# Which side chains suit a minibinder against a CdiI C-terminal domain protein?

The target is a CdiI C-terminal domain-containing protein from Gammaproteobacteria, and the sequence used here may be a single domain of it. Its binding site spans helices, strands and loops, mixing aromatic and aliphatic side chains with many charged ones.

Target sequence: MKVTCKTNKIGENFSAETASRLKRYISIGDDELEIEIGKEYVVYGIELWDNSPWLYICAEPYDEYPKPFALDFFEISDKKLSSHWILKSKETHNNKNKTQFVFQEWAEDDSFYENLVNEDQTCITIFNRYKKLIDTE

Starting minibinder, 69 residues long: MEVERKGENLWIVYFRSKKGELVKGIVVRKGKLFFLLFRIVSDEDKNVQPAIVLSLEEAVRLALELVNQ

A model of the two together, with the target as the first chain:
Amino acid sequence: MKVTCKTNKIGENFSAETASRLKRYISIGDDELEIEIGKEYVVYGIELWDNSPWLYICAEPYDEYPKPFALDFFEISDKKLSSHWILKSKETHNNKNKTQFVFQEWAEDDSFYENLVNEDQTCITIFNRYKKLIDTE
Amino acid sequence: MEVERKGENLWIVYFRSKKGELVKGIVVRKGKLFFLLFRIVSDEDKNVQPAIVLSLEEAVRLALELVNQ
């Protein structure tokens, strides 16, 4: 799956309803998200929250781990979901579903992402392997 | 609330929801932006919602609001 950035600010080409929803989770004043308009990004995982997709992407070529960005900032340029993802779904404590489309080790270990960003070598090796596989799909 | 700095750009936060649930938050900085993810430590509930803010203080404040919805 690949997406192309169409905007990096809330308020450009957004409906009032979409802007209001995003502003509950994104509070950056007049600053821009660190994504570049017109650039295509590979998606390494999807998290669905309150029926809204958030995409795990590496915004910079040397990023060591992906970070979540709302789908609303992108157009989908490749709709094919990765063959390396599995579905994990669970109801949250506020009666909303949390659904993830991520690779197996990430889906099955609640601490995987924390360990990855904290430079755990096993998690880094696993992520880099999946990154290479997903990049070549 | 406890805040533990794990690295230059990584904090782990622990706090309790209004219902008394222990919440663990991961706060990651990249450039000016702080990305946060949260989960309930003691049960099957998962991360609440990704959020993007401009400071660690704002990340913690927003985390408390999102968890207590």
């Amino acid at each position: 799956m690949k997406v192309t950035c169409k905007t990096n600010k809330i308020g450009e080409n957004f409906s009032a309803e979409t802007a209001s929803r995003l502003k509950r989770y994104i509070s950056i004043g007049d600053d821009e998200l660190e994504i570049e308009i017109g650039k295509e990004y590979v998606v390494y995982g999807i998290e669905l929250w309150d029926n809204s997709p958030w995409l795990y992407i590496c915004a910079e070529p040397y990023d060591e781990y992906p970070k979540p960005f709302a789908l609303d900032f992108f157009e989908i340029s490749d709709k094919k979901l990765s063959s390396h993802w599995i579905l994990k779904s669970k109801e949250t404590h506020n009666n909303k579903n949390k659904t993830q489309f991520v690779f197996q080790e990430w889906a099955e270990d609640d601490s995987f992402y924390e360990n990855l960003v904290n430079e755990d070598q096993t998690c880094i090796t696993i992520f880099n392997r999946y990154k290479k596989l997903i990049d070549t799909e | 609330m406890e805040v533990e700095r794990k690295g230059e750009n990584l904090w782990i936060v622990y706090f309790r929801s209004k219902k008394g649930e222990l919440v663990k938050g991961i706060v990651v900085r990249k450039g000016k932006l702080f990305f946060l993810l949260f989960r309930i430590v003691s049960d099957e509930d998962k991360n609440v919602q990704p959020a993007i803010v401009l400071s660690l203080e704002e990340a913690v404040r927003l985390a408390l609001e999102l968890v207590n919805q």

All structures and outcomes here are computed predictions, and none has been checked by experiment. Each trial makes one edit to the template, meaning the best design so far, and is judged against it.

## 1. L66F

Leu66, in the binder's helix, rests against target Tyr25. What does L66F do to the binder's predicted affinity for the target?

Nothing meaningful, so the template stays. Phe66 meets the same tyrosine, while binder Lys30 loses contact with target Glu34. Leucine probably already supplies what this nonpolar contact can use.

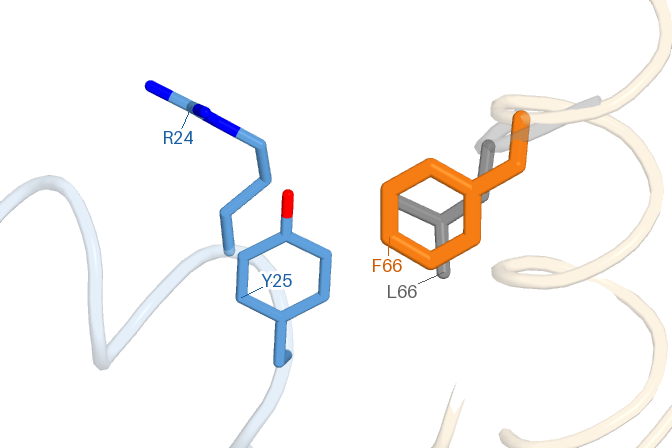
L66F beside target Arg24 and Tyr25, with the old side chain gray, the new one orange and target residues blue. Here and below, any dashes link polar atoms that lie close in one sampled model; a bond that most other predictions lack is treated as absent in the text.

## 2. F35V

Phe35, on the binder's fourth strand, lies against target Lys67 and Phe69. Could F35V give the binder a tighter hold on the target?

No, the predicted hold is looser, and Phe35 is kept. The variant cannot be placed reliably, so its contacts are unknown. Valine is probably too short to replace a broad ring that reaches both a lysine's carbon chain and another aromatic residue.

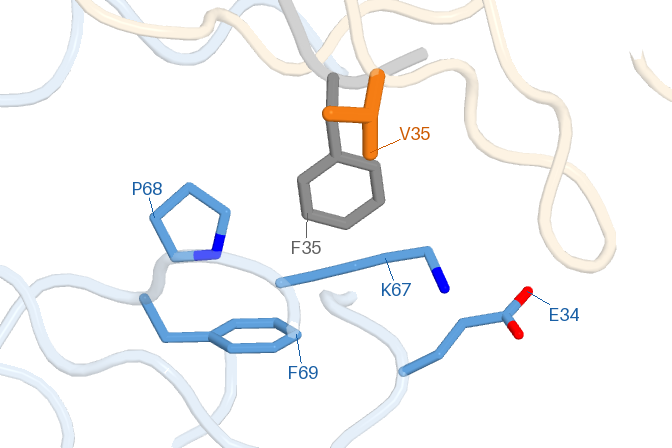
F35V with target Glu34, Lys67, Pro68 and Phe69.

## 3. I52R

Ile52, on the binder's fifth strand, forms backbone-to-backbone hydrogen bonds with target Tyr25 and Ser27 and nestles against target Ile26 and Leu33. Is this a worse binder than the template after I52R?

Yes, it is predicted to bind far worse, and the edit is dropped. No dependable bound arrangement emerges. A long, charged side chain likely fits poorly among these hydrophobic neighbors and may disrupt the backbone pairing too.

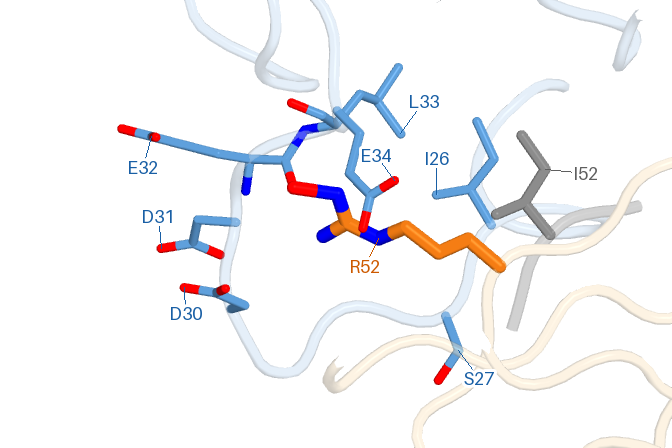
I52R among target Ile26, Ser27, Asp31 and Leu33.

## 4. N47E

Binder Asn47 sits in a loop, just grazing target Trp49, Thr92 and Lys98. Does N47E weaken or strengthen the association with the target?

It does neither in the model, leaving the template unchanged. Glu47 settles against target Trp49, and binder Lys30 loses its contact with target Glu34. The new charge forms no salt bridge, which may be why it adds little.

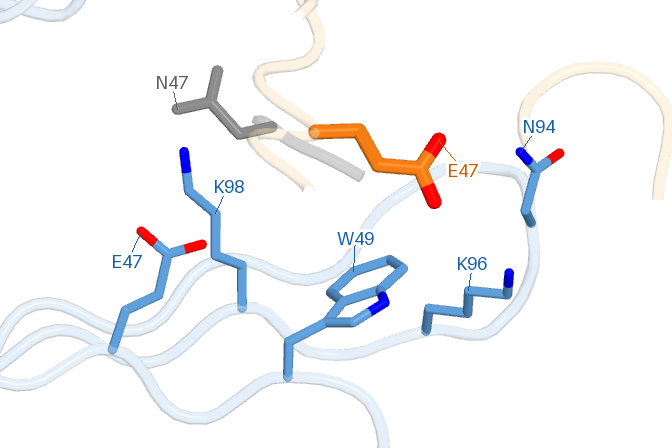
N47E near target Trp49, Lys96 and Lys98.

## 5. K6R

Lys6, on the binder's first strand, only brushes target Asn118. What does K6R do to affinity?

Computed affinity holds steady, and Lys6 remains. Arg6 makes the same glancing contact. Exchanging one long, positive side chain for another at the rim of the interface probably changes little that the target can sense.

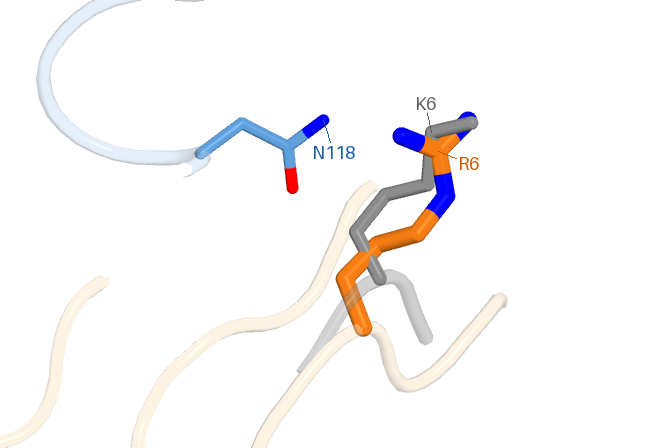
K6R beside target Asn118.

## 6. D45E

Asp45, in a binder loop, touches target Thr92 and hydrogen-bonds to the backbone of target His93. Could D45E tighten the binder's hold?

No, the modelled hold stays similar, and the edit is not kept. Glu45 trades those contacts for one with target Lys90 and comes close to the like charge of target Asp110. Target Glu34 gains a backbone hydrogen bond with binder Lys32 but loses contact with binder Lys30. These shifts may cancel, or may each matter little.

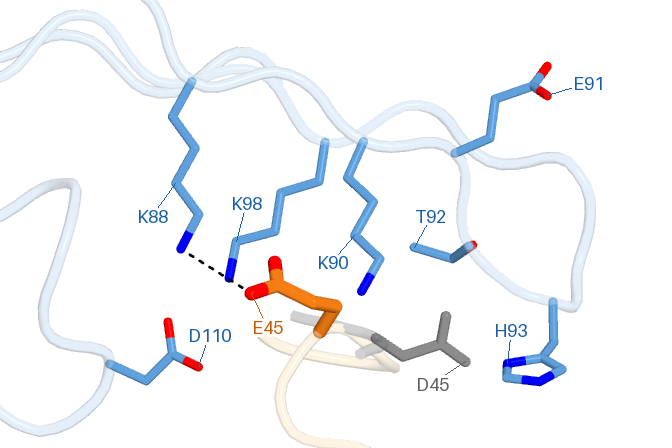
D45E with target Lys90, Thr92, His93 and Asp110.

## 7. D45S

The template still has Asp45 against target Thr92 and bonded to the backbone of target His93. Is the binder worse after D45S?

No, it is expected to bind about the same, so the template stands. Ser45 merely skims target Lys90 and Glu91. Since both replacements give up the original hydrogen bond at no clear cost, neither that bond nor the negative charge seems essential.

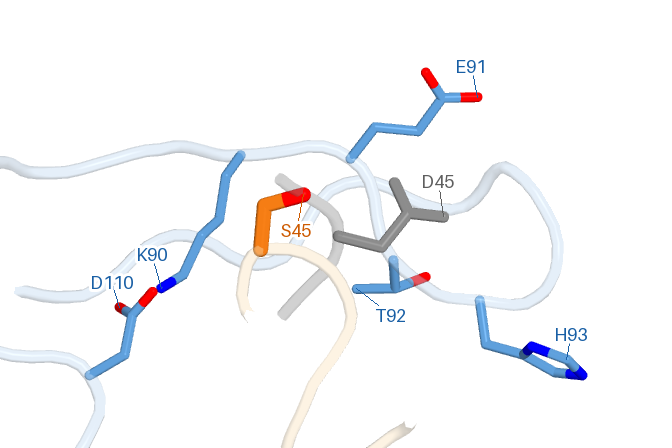
D45S with target Lys90, Glu91, Thr92 and His93.

## 8. A51V

Ala51, on the binder's fifth strand, scarcely reaches target Tyr25. Does the A51V variant weaken or strengthen the association?

It strengthens the predicted association and becomes the template. Val51 now sits against target Tyr25. A modest increase in size probably fills a small gap beside the ring. Valine also favors strand conformations, which may steady the segment that pairs with the target's backbone.

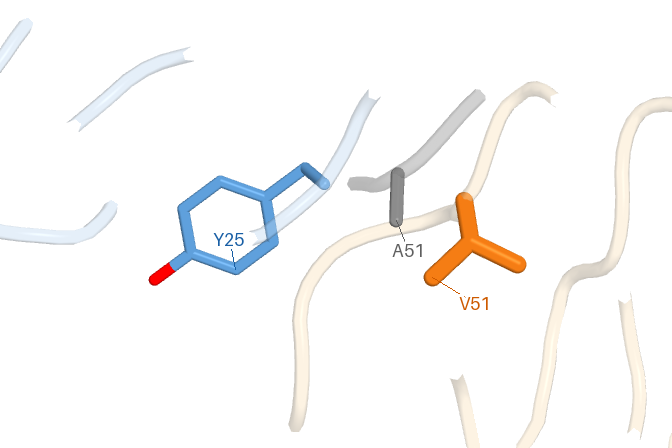
A51V beside target Tyr25.

## 9. K24Q

In this template, Lys24 on the binder's third strand has only marginal contact with target Glu114. What does K24Q do to affinity?

It lowers predicted affinity sharply, and Lys24 stays. Gln24 is just as marginal, while binder Phe35 gains contact with target Glu34 and binder Leu10 loses target Glu119. These contacts do not explain so large a drop. Lost charge attraction is plausible, since the lysine forms a salt bridge with target Glu114 in the starting design.

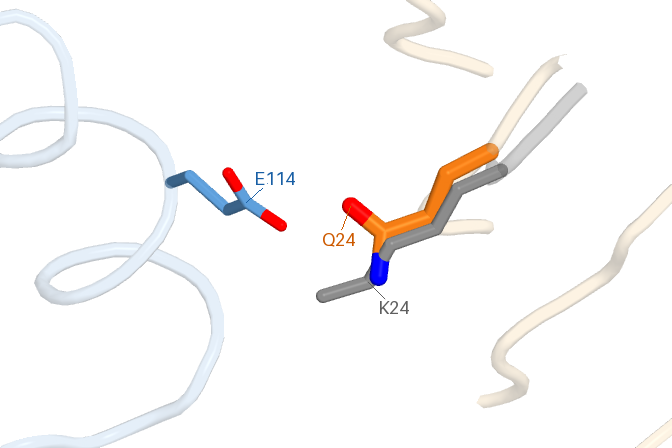
K24Q beside target Glu114.

## 10. K30N

Lys30, on the binder's third strand, touches target Glu60 and forms a salt bridge with target Asp63, though it also lies near the positive target Lys67. Could K30N give a tighter hold?

No, the computed hold is far looser, and the edit is discarded. The model finds no trustworthy placement for this variant. Short, neutral asparagine cannot form the salt bridge, and that loss likely outweighs any relief from repulsion between the lysines.

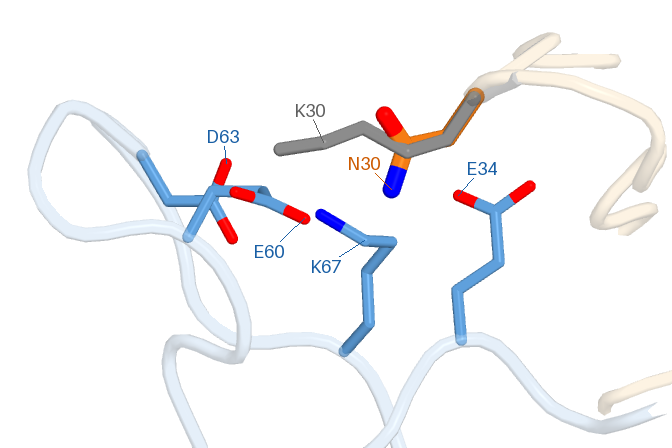
K30N among target Glu34, Glu60, Asp63 and Lys67.

## 11. G31R

Gly31, in the loop after the binder's third strand, lightly brushes target Glu34. Does G31R make a worse binder than the template?

Yes, predicted binding is much worse, so Gly31 is retained. The bound structure is too uncertain to read contacts from. Glycine may allow a turn that other residues strain to make, or arginine may be too bulky here, however acidic the nearby target surface is.

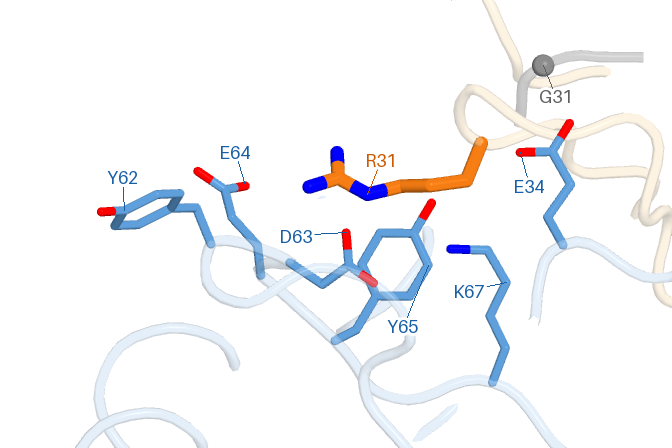
G31R laid onto the template's pose, with target Glu34, Asp63, Glu64 and Tyr65.

## 12. V53N

Val53, on the binder's fifth strand, makes only faint contact with target Ser27 and Ile28. Does V53N weaken or strengthen the association?

It greatly weakens the modelled association and is not carried forward. Yet Asn53 touches target Ser27 and hydrogen-bonds to it, and binder Pro50 gains contact with target Trp54, so the contacts do not account for the result. The amide may crowd the paired backbones, or cost more to strip of water than its hydrogen bond repays.

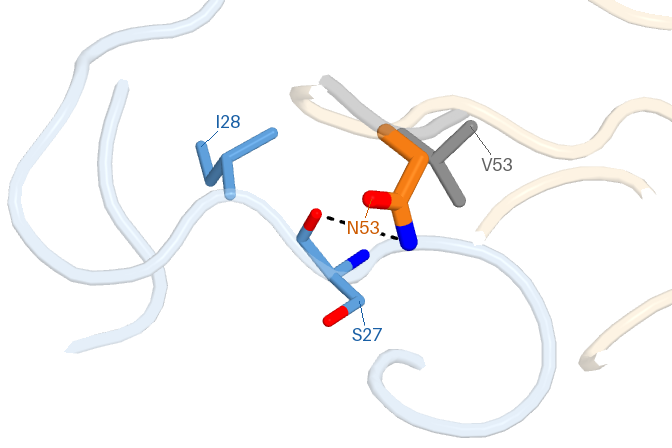
V53N beside target Ser27 and Ile28.

## 13. L10R

Leu10, on the binder's second strand, leans on target Glu119. What does L10R do to the binder's affinity?

It raises predicted affinity greatly, making L10R+A51V the template. Arg10 keeps the contact with target Glu119, adds a salt bridge to it and hydrogen-bonds to the backbone of target Val117. Binder Phe35 also gains target Tyr65, and binder Val48 gains target Glu114. Arginine likely suits this spot because its carbon chain preserves packing while its charged tip serves both an acid and a backbone oxygen.

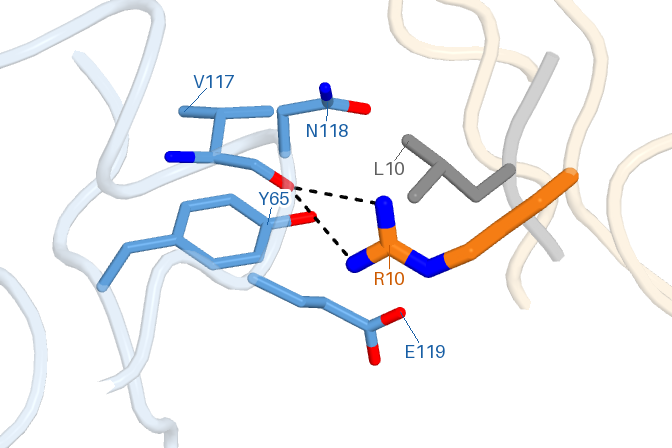
L10R with target Tyr65, Val117, Asn118 and Glu119.

## 14. V51Y

Binder Val51 rests on target Tyr25 from the fifth strand. Could V51Y give the binder a tighter hold?

No, a far looser hold is predicted, and Val51 stays. Tyr51 reaches both Arg24 and Tyr25 of the target. Binder Gln49 also meets target Tyr25, while binder Val48 loses target Glu114. The added contacts offer no clear explanation, but with valine outranking both alanine and tyrosine, the space probably fits a medium side chain best.

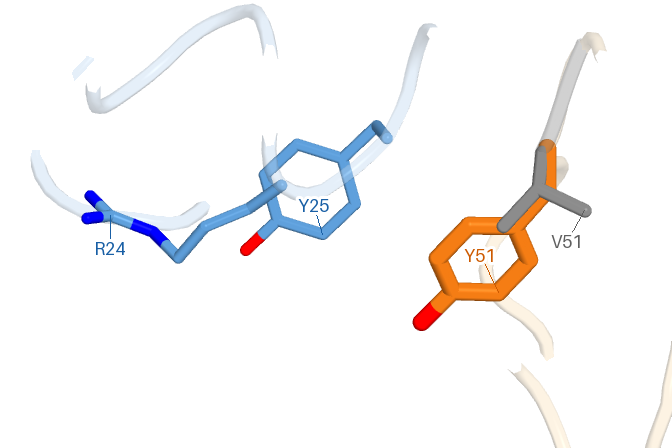
V51Y beside target Arg24 and Tyr25.

## 15. L62Q

Leu62, in the binder's helix, lies against target Arg24 and Tyr25. Is the binder worse than the template after L62Q?

No, it is predicted to bind about the same, and Leu62 is kept. Gln62 leaves target Tyr25, still touches target Arg24 and hydrogen-bonds to the backbone of target Lys23 and Arg24. Binder Leu37 gains target Glu114 as binder Val48 loses it, binder Gln49 gains target Tyr25 and Trp54, and binder Lys30 loses its salt bridge with target Asp63. The gains and losses appear to balance.

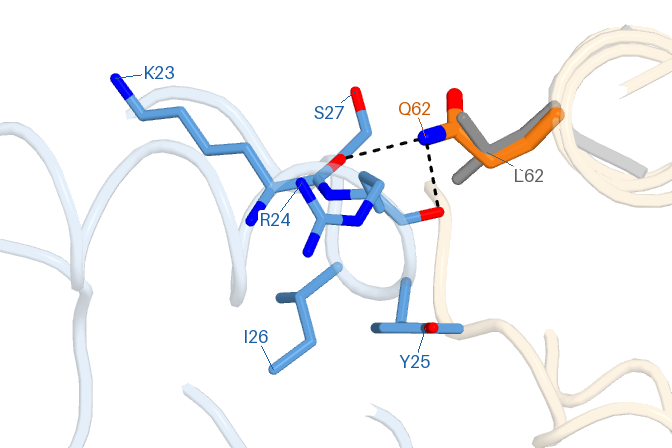
L62Q with target Lys23, Arg24, Tyr25, Ile26 and Ser27.

## 16. V53A

Val53, on the binder's fifth strand, still only grazes target Ser27 and Ile28. Does V53A weaken or strengthen the association?

It strengthens the computed association, and the edit joins the template. Ala53 touches those residues just as lightly, but binder Leu54 gains a backbone-to-backbone hydrogen bond with target Ser27. Binder Leu62 shifts from target Arg24 to target Ile26 and Ser27, binder Ile26 loses target Glu114, and binder Leu33 loses target Ile28. The smaller side chain may let the backbones draw closer and extend their pairing.

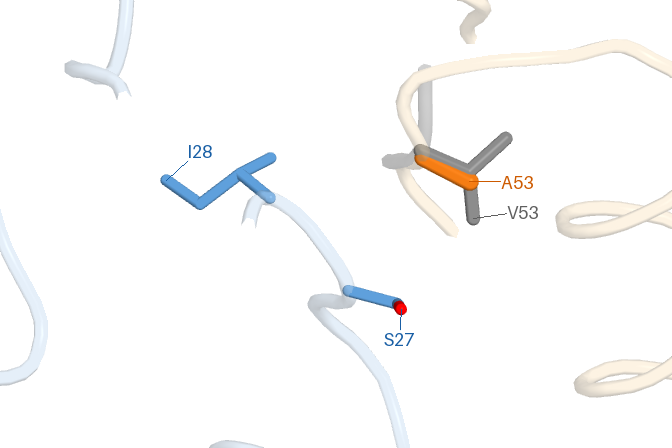
V53A beside target Ser27 and Ile28.

## Which design ranks highest?

The best of the series carries L10R+A51V+V53A and is predicted to bind far better than the starting design, with a confidently modelled interface.

Final sequence: MEVERKGENRWIVYFRSKKGELVKGIVVRKGKLFFLLFRIVSDEDKNVQPVIALSLEEAVRLALELVNQ

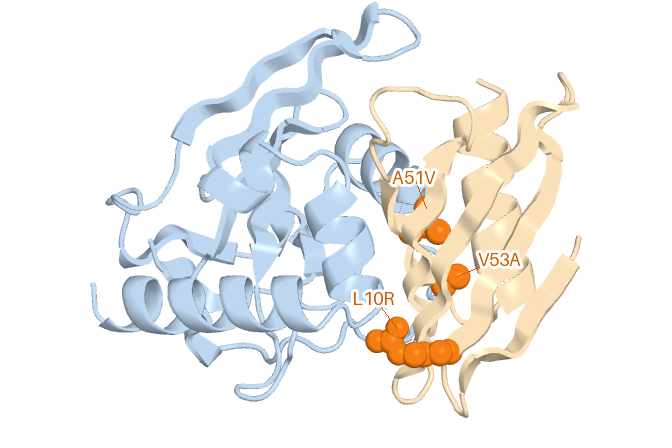
The whole final complex, with the target pale blue, the binder pale orange and the side chains of L10R+A51V+V53A as orange spheres.

## What does this target want from a binder?

The predictions favor backbone pairing with target Tyr25 and Ser27, supplied by binder Ile52 and Leu54. Side-chain size appears to matter along this stretch of the binder: medium, nonpolar valine at 51, hydrophobic isoleucine at 52 and small alanine at 53. They also favor a large aromatic residue at binder position 35, which in the final model lies against target Tyr65, Lys67, Pro68 and Val117.

Around that core, the models prefer long, positive side chains facing the target's acids. Binder Arg10 pairs with target Glu119, binder Lys24 with target Glu114, and binder Lys30 with target Glu34, Glu60 and Asp63. Binder positions 6, 45, 47, 62 and 66 tolerate the replacements tried, without clear gain.

The predictions argue against neutralizing binder Lys24 or Lys30, shrinking binder Phe35, and giving the binder arginine at 31 or 52, tyrosine at 51 or asparagine at 53. An added contact or hydrogen bond seems to help only when the side chain also suits the space and charge around it.